# Reshaping a minibinder against a Chloroflexota lactamase

The starting design is a 66-residue minibinder that lays its second strand alongside a strand of its target, a lactamase from Chloroflexota. All structures and binding effects here are computed, not measured.

Target: MEITWLGHSCFMVKTKQVSLVTDPYDPSLGYPGLKSNANIVTISHSHPGHSYSSGIAGNPKIIHQAGEYEIGGVFIIGLSNFHDADKGNKRGKNLAYIIEMEDVKLCHLGDLGHLPLSKQVEELSIADVLFVPVGGVSTIDARMAAEVVRLLGPKVVIPMHYKTEVVHWLEPLSNFVREMGLREVIPQSKINLTNSNLPEETQVMVLGSSAQQTGQHEDSLHSPKAAQVGDSTESVWTT

Starting design: MVMILKTADGRRIVIADLDADDAVFPDDDDIEPSDADPDEVIARARSHPRFRDRLAGRPLRVLAAR

The predicted pose of the binder on its target:
């Protein structure tokens, strides 16, 4: 499968059979409008920065409730939790998603606001790949995110929901990199994962956002389908 | 195809094709009656490779099927 970051908490996950988008954002967040299509959209909560499924083409199946879903060979579990450490009294409810595609288990934590309880750890620790918010302010911060990683034990960790030029009020990615005991992690434009190439020990993988790139891709041979430039206008628009 | 079921302990189960007409799956309160035989829908859900072990021994009711 191929994983790309479209910005904030929005990821594109593609296989030959199916495409899935997580937490699509409204342009009011400050990014250019999403121009992606997908078969499936997952929504962790109703905030406009995470729930703008009408911006996604391709007539996607919209998942925004807890439960167990089998959609076109994709298995999805939506698990309820809170957007704060006060049982949702301040920021409301949040859904974590476990998504199984091509025998790889992804977990997207949405805007998790607290450390998972022992029962939640049992449910979430099956994930091979963890998308974890690290930006603090409205989610767990870098220190708590590192603790979540230790509790869940994923093989791949993809940080999200952190400071960018657009989302400048969040805490920086470097705080999480430090809490993980790393000096730096070089961003990748995409990640290709299979059941057989998962690392043996936890590895932090940072994705560069196509929505933030102001210098267009250095290689004009990027396929419009394979790059964030699916259409050339999307990348040109952001530059 | 769309099948929406619920376990006795309140767990929502959705099985659908990518080309199903539904973009959003209705809530329990929004479910309309279906002509589908509920015993056949339950049997299909229990035989589904993903759900066979997860649903074993659990009472089910059908919320929608089409």
């Amino acid at each position: 499968m191929e994983i790309t970051w479209l910005g904030h908490s929005c990821f594109m996950v593609k296989t030959k059979q199916v495409s899935l988008v997580t937490d699509p954002y409204d342009p009011s967040l400050g990014y250019p409008g999403l121009k992606s299509n997908a078969n499936i959209v997952t929504i962790s909560h109703s905030h406009p920065g995470h729930s703008y499924s009408s911006g996604i083409a391709g007539n996607p199946k919209i998942i925004h409730q807890a439960g167990e879903y089998e959609i076109g060979g994709v298995f999805i579990i939506g698990l309820s939790n809170f957007h704060d450490a006060d049982k949702g009294n301040k920021r409301g409810k949040n859904l974590a998603y476990i998504i199984e595609m091509e025998d790889v288990k992804l977990c997207h934590l949405g805007d998790l606001g607290h450390l998972p309880l022992s029962k939640q750890v049992e449910e979430l620790s099956i994930a091979d790949v963890l998308f974890v918010p690290v930006g603090g302010v409205s989610t767990i911060d870098a220190r708590m995110a590192a603790e979540v990683v230790r509790l869940l034990g994923p093989k791949v960790v993809i940080p999200m929901h952190y400071k960018t030029e657009v989302v400048h009020w969040l805490e920086p990615l470097s705080n999480f990199v430090r809490e993980m005991g790393l000096r730096e992690v070089i961003p990748q434009s995409k990640i290709n994962l299979t059941n057989s190439n998962l690392p043996e020990e936890t590895q932090v993988m940072v994705l560069g956002s196509s929505a933030q790139q102001t210098g267009q891709h250095e290689d004009s041979l990027h396929s419009p389908k394979a790059a964030q430039v699916g259409d050339s206008t999307e990348s040109v628009w952001t530059t | 195809m769309v099948m929406i079921l619920k376990t006795a302990d309140g767990r929502r189960i959705v099985i659908a094709d990518l080309d199903a007409d539904d973009a959003v799956f209705p809530d329990d309160d929004d479910i309309e009656p279906s002509d589908a035989d509920p015993d056949e829908v339950i049997a299909r859900a229990r035989s589904h490779p993903r759900f066979r072990d997860r649903l074993a021994g659990r009472p089910l009711r059908v919320l929608a099927a089409r």

Binder Arg12, Val14 and Ala16 form backbone hydrogen bonds with target Glu68, Glu70 and Gly72. In the following loop, binder Leu18 and Phe25 rest against target Ile71, while binder arginines elsewhere pair with target glutamates. Each variant makes replacements in the parent, the best binder so far.

## Ala16Glu, Leu18Ile, Val24Gln

Do Ala16Glu, Leu18Ile and Val24Gln raise binding?

Result: They don't; predicted binding falls sharply, and the parent stays. No reliable pose emerges. Ala16 pairs with the backbone of target Glu70, where a glutamate might bring crowding and charge repulsion.

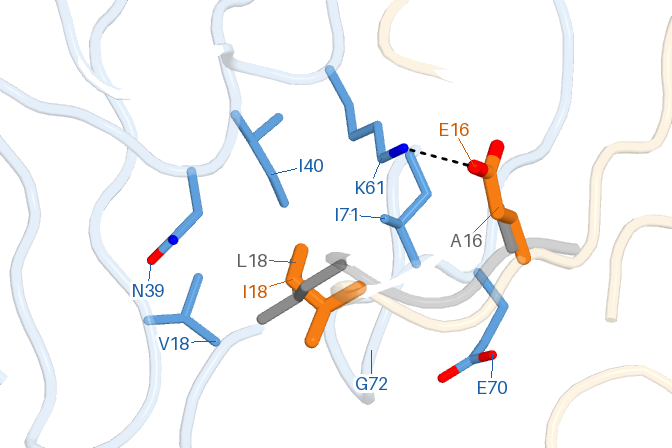
Leu18Ile and Ala16Glu near target Ile40, Glu70 and Ile71, with old side chains gray, new ones orange and target residues blue. Throughout, dashed lines are the polar contacts of just the one model drawn; the description keeps to bonds found in a majority of the models.

## Arg11Ser, Ala20Gly, Asp27Ala

Do Arg11Ser, Ala20Gly and Asp27Ala improve binding?

Result: No, they make predicted binding much worse and are dropped. The variant cannot be placed confidently. Its side chains cannot reproduce Arg11's salt bridge to target Glu68 or Asp27's hydrogen bond to target Gln65, and glycine may loosen the loop.

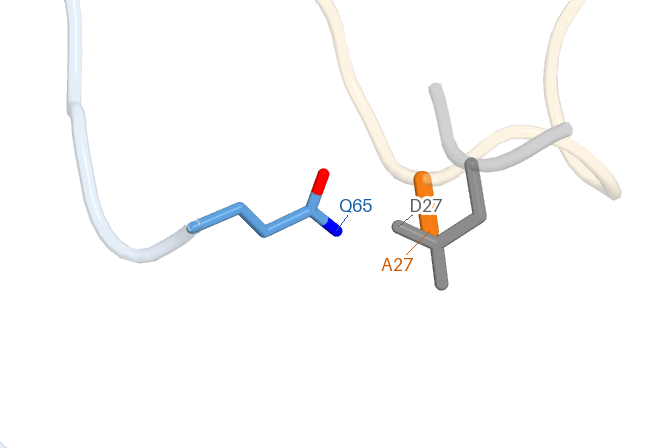
Asp27Ala near target Gln65, overlaid on the parent's pose.

## Arg11Thr, Val24Ile, Phe51Ile

Suppose Arg11Thr, Val24Ile and Phe51Ile are swapped in. Is that an upgrade?

Result: Yes, a predicted upgrade, and this variant becomes the parent. Thr11 touches target Glu68 without the salt bridge, Ile24 keeps the contact with target Ile62, and Ile51 retains target Glu70 and Phe75 but leaves Glu68. Binder Arg50 switches its salt bridge from target Glu100 to Glu70, while binder Arg54 picks up Glu100. This rearranged charge pairing may explain the gain.

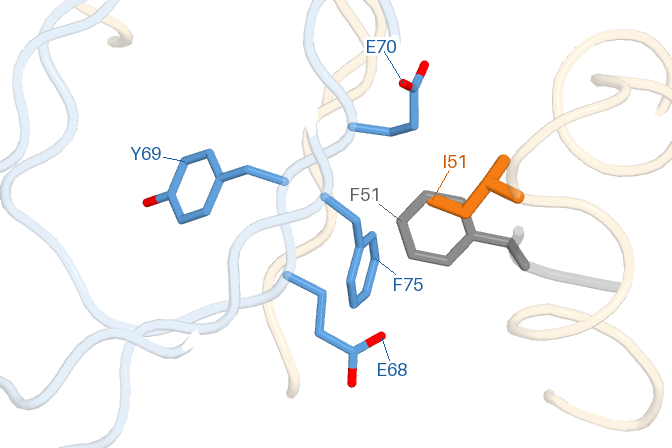
Phe51Ile near target Glu68, Glu70 and Phe75.

## Arg12Lys, Ala23Arg, Ile24Gln

Are Arg12Lys, Ala23Arg and Ile24Gln positive, negative or null for affinity?

Result: Positive, by prediction, making this the new parent. Existing contacts survive, while Lys12 adds a hydrogen bond to target Gln65 and lies against Tyr69. Arg23 and Gln24 add hydrogen bonds to target Asn59 and His64, respectively. Long polar side chains seem to suit these polar target loops, although no replacement earns the credit alone.

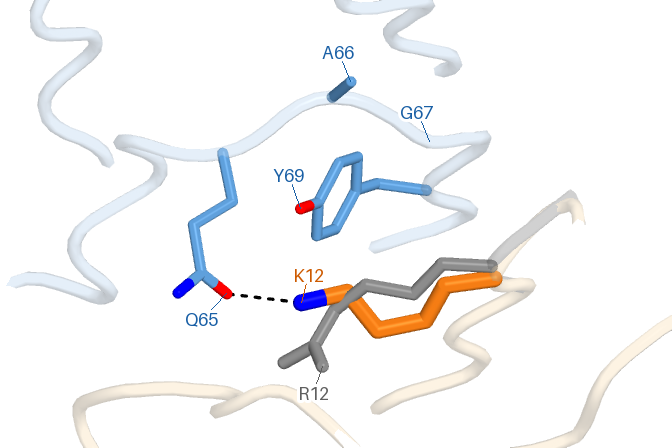
Arg12Lys near target Gln65 and Tyr69.

## Arg23Phe, Phe25Leu, Pro26Asn

Are Arg23Phe, Phe25Leu and Pro26Asn affinity-enhancing, affinity-reducing or affinity-neutral?

Result: Affinity-reducing in the model, so the parent stays. Phe23 takes over Phe25's contacts with target Lys61 and Ile71, giving up bonds to Asn59 and Ile62, while Leu25 only grazes the target. Binder Asp22 and Gln24 lose contacts too, suggesting the loop has slipped.

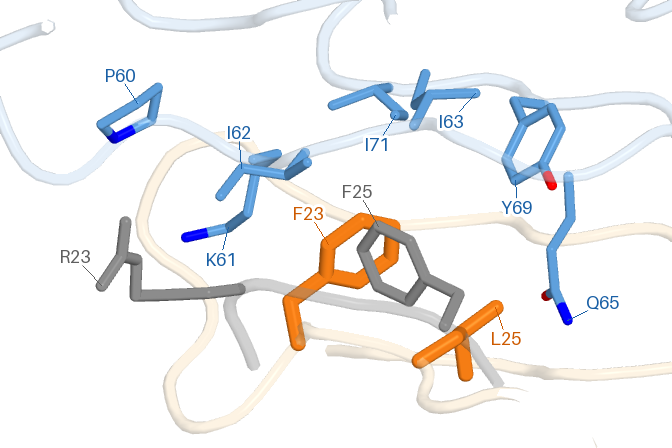
Phe25Leu and Arg23Phe near target Lys61, Tyr69 and Ile71.

## Ile13Val, Leu18Ile, Gln24His

Do Ile13Val, Leu18Ile and Gln24His raise binding?

Result: They don't; predicted binding is about flat, and the parent stays. Ile18 keeps only target Asn39 and Ile40 among leucine's partners, and His24 lacks the bond to target His64. Binder Lys12 gains a hydrogen bond to target Tyr69, perhaps compensating.

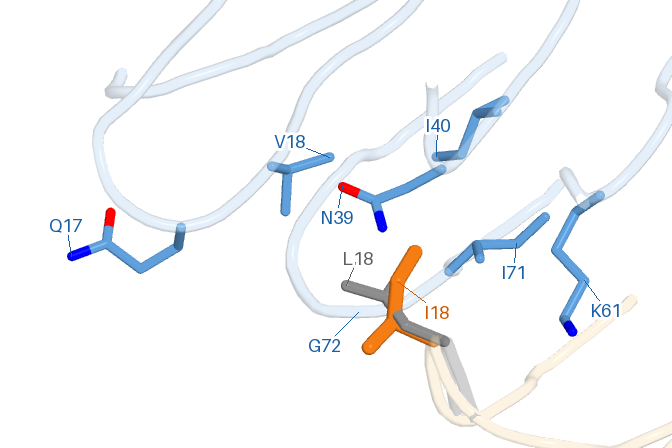
Leu18Ile near target Asn39, Ile40 and Ile71.

## Leu18Asp, Asp21Phe, Ile51Val

Do Leu18Asp, Asp21Phe and Ile51Val improve binding?

Result: No, modelled binding is far worse, and they are dropped. Leu18 nestles against target Val18, Ile40 and Ile71, whereas Asp18 merely brushes Gly72. A charge probably suits this hydrophobic patch poorly. Val51 still touches target Glu70.

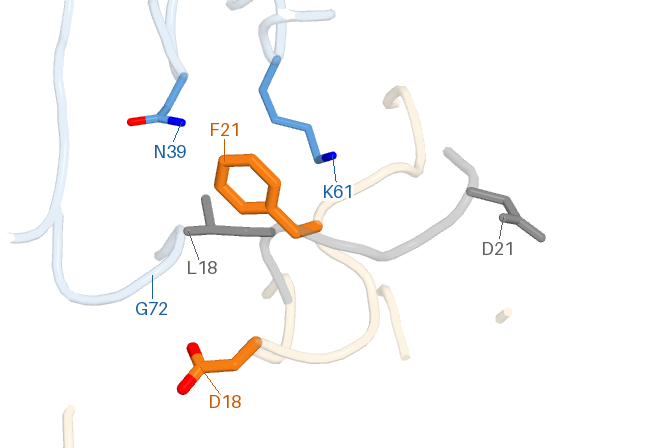
Leu18Asp and Asp21Phe near target Asn39, Lys61 and Gly72, with the parent overlaid on the new pose.

## Asp19Asn, Phe25Trp, His48Lys

Would swapping in Asp19Asn, Phe25Trp and His48Lys be an upgrade?

Result: No, a large predicted downgrade, so the parent stays. Trp25 loses phenylalanine's contact with target Ile63, binder Gln24 releases target His64, and binder Arg50 releases target Glu70. The larger ring may fit poorly, or Lys48 may disturb nearby Arg50.

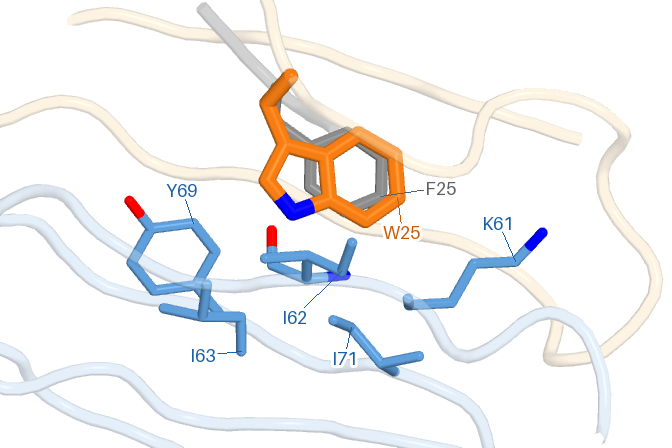
Phe25Trp near target Ile63, Tyr69 and Ile71.

## Lys12Arg, Arg23Ala, Ile51Phe

How do Lys12Arg, Arg23Ala and Ile51Phe rate for affinity: positive, negative or null?

Result: Negative, as computed, so these reversions are dropped. Phe51 touches more of the target, but Arg12 loses lysine's hydrogen bond to target Gln65, Ala23 cannot reach target Asn59, and binder Phe25 leaves target Ile63 and Tyr69. The losses apparently dominate.

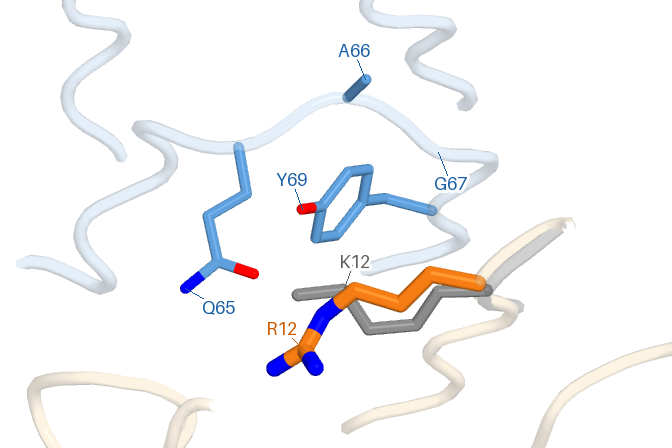
Lys12Arg near target Gln65 and Tyr69.

## Ala16Lys, His48Asp, Arg58Lys

Do Ala16Lys, His48Asp and Arg58Lys enhance affinity, reduce it or leave it unchanged?

Result: They greatly reduce predicted affinity, and the parent stays. Without a dependable pose, the cause is uncertain. Lys16 may crowd the paired strands, and Arg58's salt bridge to target Glu68 is also at stake.

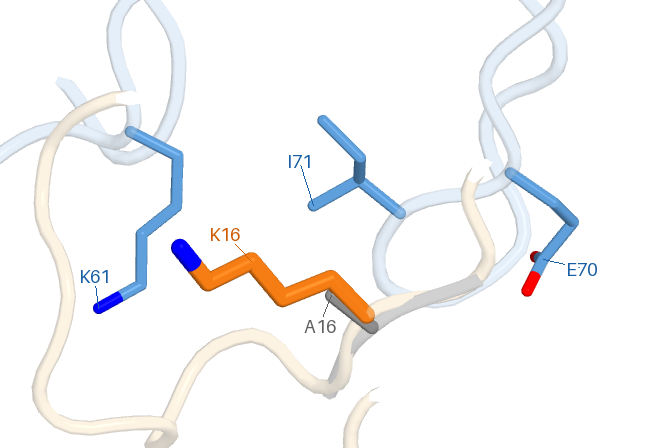
Ala16Lys near target Lys61, Glu70 and Ile71.

## Lys12Arg, Leu18Pro, Phe25Leu

Do Lys12Arg, Leu18Pro and Phe25Leu raise binding?

Result: They don't; expected binding drops steeply, and none is kept. Pro18 retains only target Ile71 and Gly72, losing the backbone bond to Lys61, while Leu25 reaches only target Tyr69. Thinning both hydrophobic contacts together is probably costly.

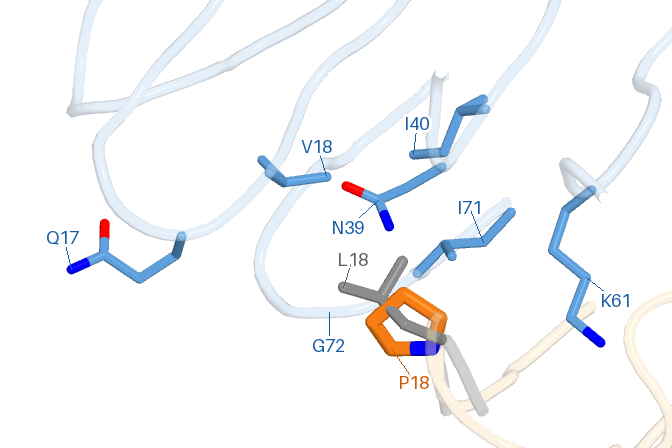
Leu18Pro near target Lys61, Ile71 and Gly72.

## Lys12Gln, Ile13Arg, Leu18Gly

Do Lys12Gln, Ile13Arg and Leu18Gly improve binding?

Result: No, computed binding is much worse, so the parent stays. The variant finds no convincing placement. Glycine has no side chain to cover target Val18, Ile40 and Ile71, a plausible cause alongside the altered strand.

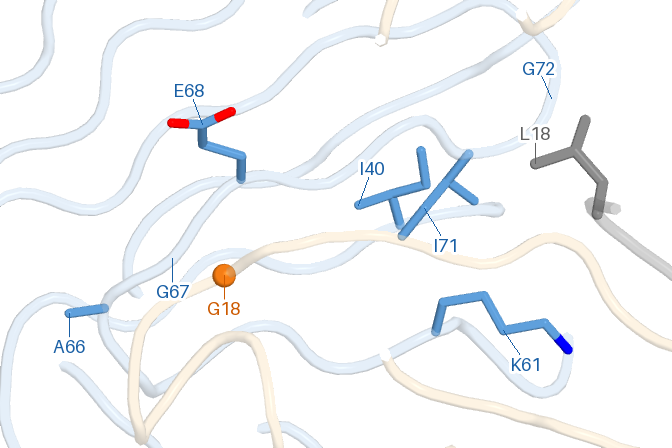
Leu18Gly near target Ile40 and Ile71, overlaid on the parent's pose.

## Asp21Asn, Arg23Asp, Arg54Lys

Suppose Asp21Asn, Arg23Asp and Arg54Lys go in. Is that an upgrade?

Result: No, a predicted downgrade, and they are dropped. Lys54 preserves arginine's contacts with target Phe75 and Glu100, and Asn21 remains peripheral. The likelier culprit is Asp23, which loses arginine's bonds to target Asn59 and Ile62.

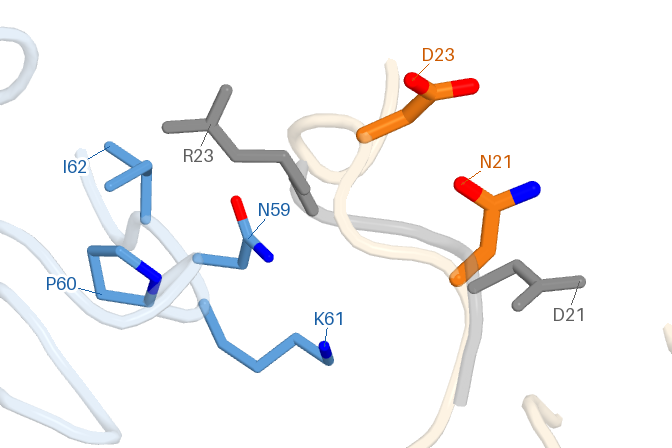
Arg23Asp and Asp21Asn near target Asn59, Lys61 and Ile62.

## Ala16Leu, Ala20Gln, Pro26Lys

Are Ala16Leu, Ala20Gln and Pro26Lys positive, negative or null for affinity?

Result: Strongly negative in the model, so the parent stays. Leu16 keeps the strand pairing and adds contact with target Ile71, but binder positions 18 and 20 lose their backbone bonds to target Lys61. Added bulk or the missing proline may displace the loop.

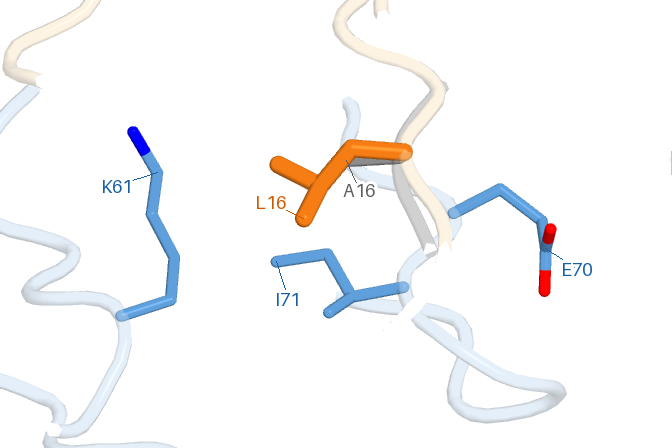
Ala16Leu near target Lys61, Glu70 and Ile71.

## Thr11Val, Phe25Leu, Arg50Ile

Which category fits Thr11Val, Phe25Leu and Arg50Ile: affinity-enhancing, affinity-reducing or affinity-neutral?

Result: Affinity-reducing, by prediction, and none is kept. Val11 still touches target Glu68, but Leu25 holds only target Tyr69, and Ile50 cannot form the salt bridge to target Glu70. Either loss could contribute.

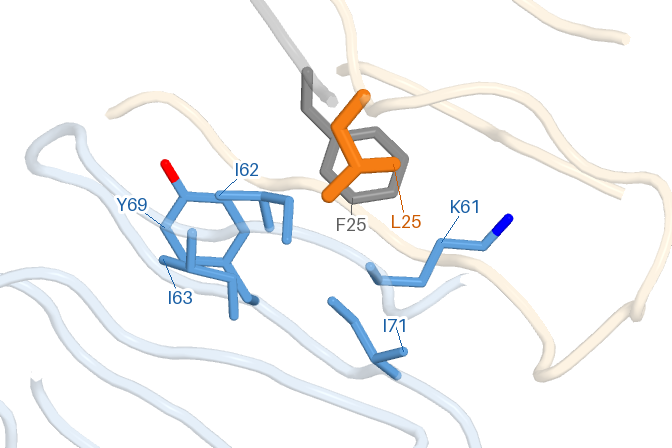
Phe25Leu near target Ile63, Tyr69 and Ile71.

## Val14Ala, Leu18Ile, Asp19Phe

Do Val14Ala, Leu18Ile and Asp19Phe raise binding?

Result: They don't; predicted binding plunges, and the parent stays. No trustworthy pose remains. Since Leu18Ile is tolerated in an earlier variant, suspicion leans toward Phe19 or toward trimming Val14, which rests on target Tyr69.

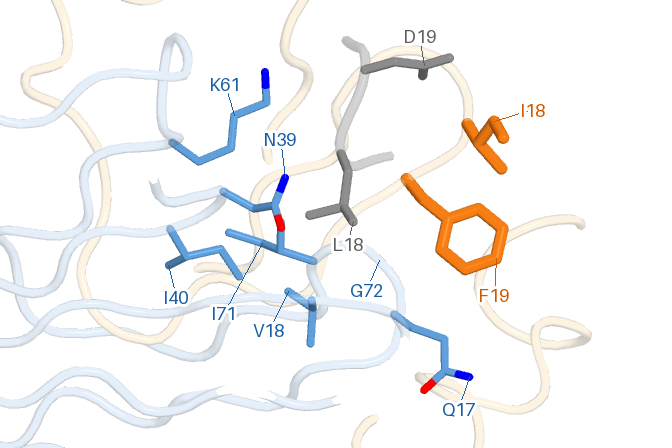
Leu18Ile and Asp19Phe near target Ile40, Lys61 and Ile71, overlaid on the parent's pose.

## Lys12Met, Phe25Val, Arg50Glu

Do Lys12Met, Phe25Val and Arg50Glu improve binding?

Result: No, modelled binding is far worse, and they are dropped. Met12 loses the hydrogen bond to target Gln65, and Val25 reaches only target Tyr69. Glu50 puts a negative charge beside target Glu70, probably turning attraction into repulsion.

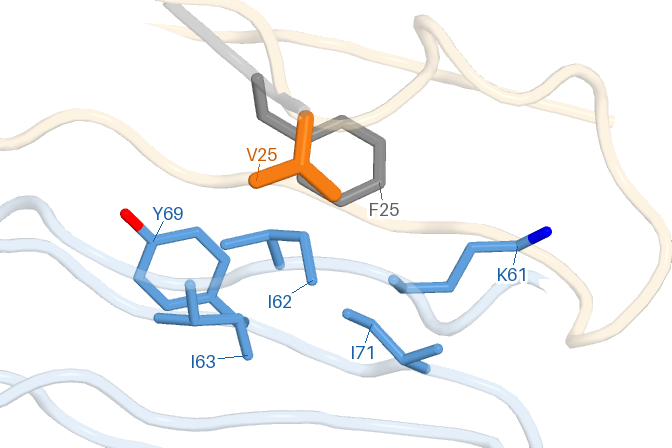
Phe25Val near target Ile63, Tyr69 and Ile71.

## What this target wants

The best design carries Arg11Thr, Arg12Lys, Ala23Arg, Val24Gln and Phe51Ile. It is predicted to bind better than the start, with a confidently modelled interface.

Final design: MVMILKTADGTKIVIADLDADDRQFPDDDDIEPSDADPDEVIARARSHPRIRDRLAGRPLRVLAAR

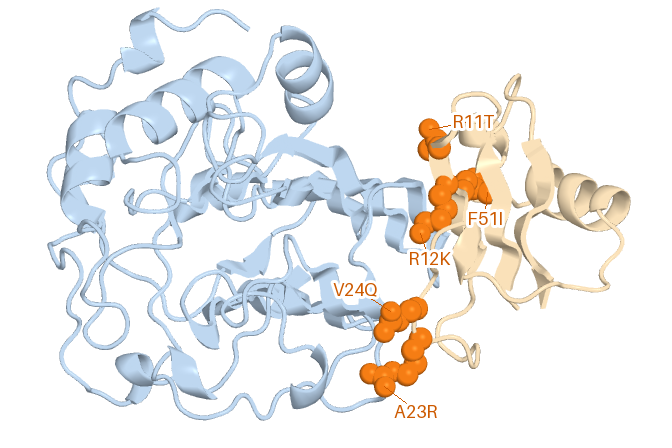
The final complex, with the target pale blue, the binder pale orange and side chains that differ from the start as orange spheres.

The predictions favor a binder strand paired through positions 12, 14 and 16 with target Glu68, Glu70 and Gly72, keeping valine at 14 and a small alanine at 16. Binder Leu18 and Phe25 cover the hydrophobic surface around target Ile71. Long polar side chains at binder positions 12, 23 and 24 reach target Gln65, Asn59 and His64, though the last bond appears dispensable. Positive residues at binder positions 50, 54 and 58 complement target Glu70, Glu100 and Glu68, with isoleucine at binder position 51.

Because replacements come in groups, single-position lessons remain inferences. In the binder, the predictions disfavor bulk at 16; aspartate, proline or glycine at 18; exchanging Arg23 or Phe25; and negative charge at 50.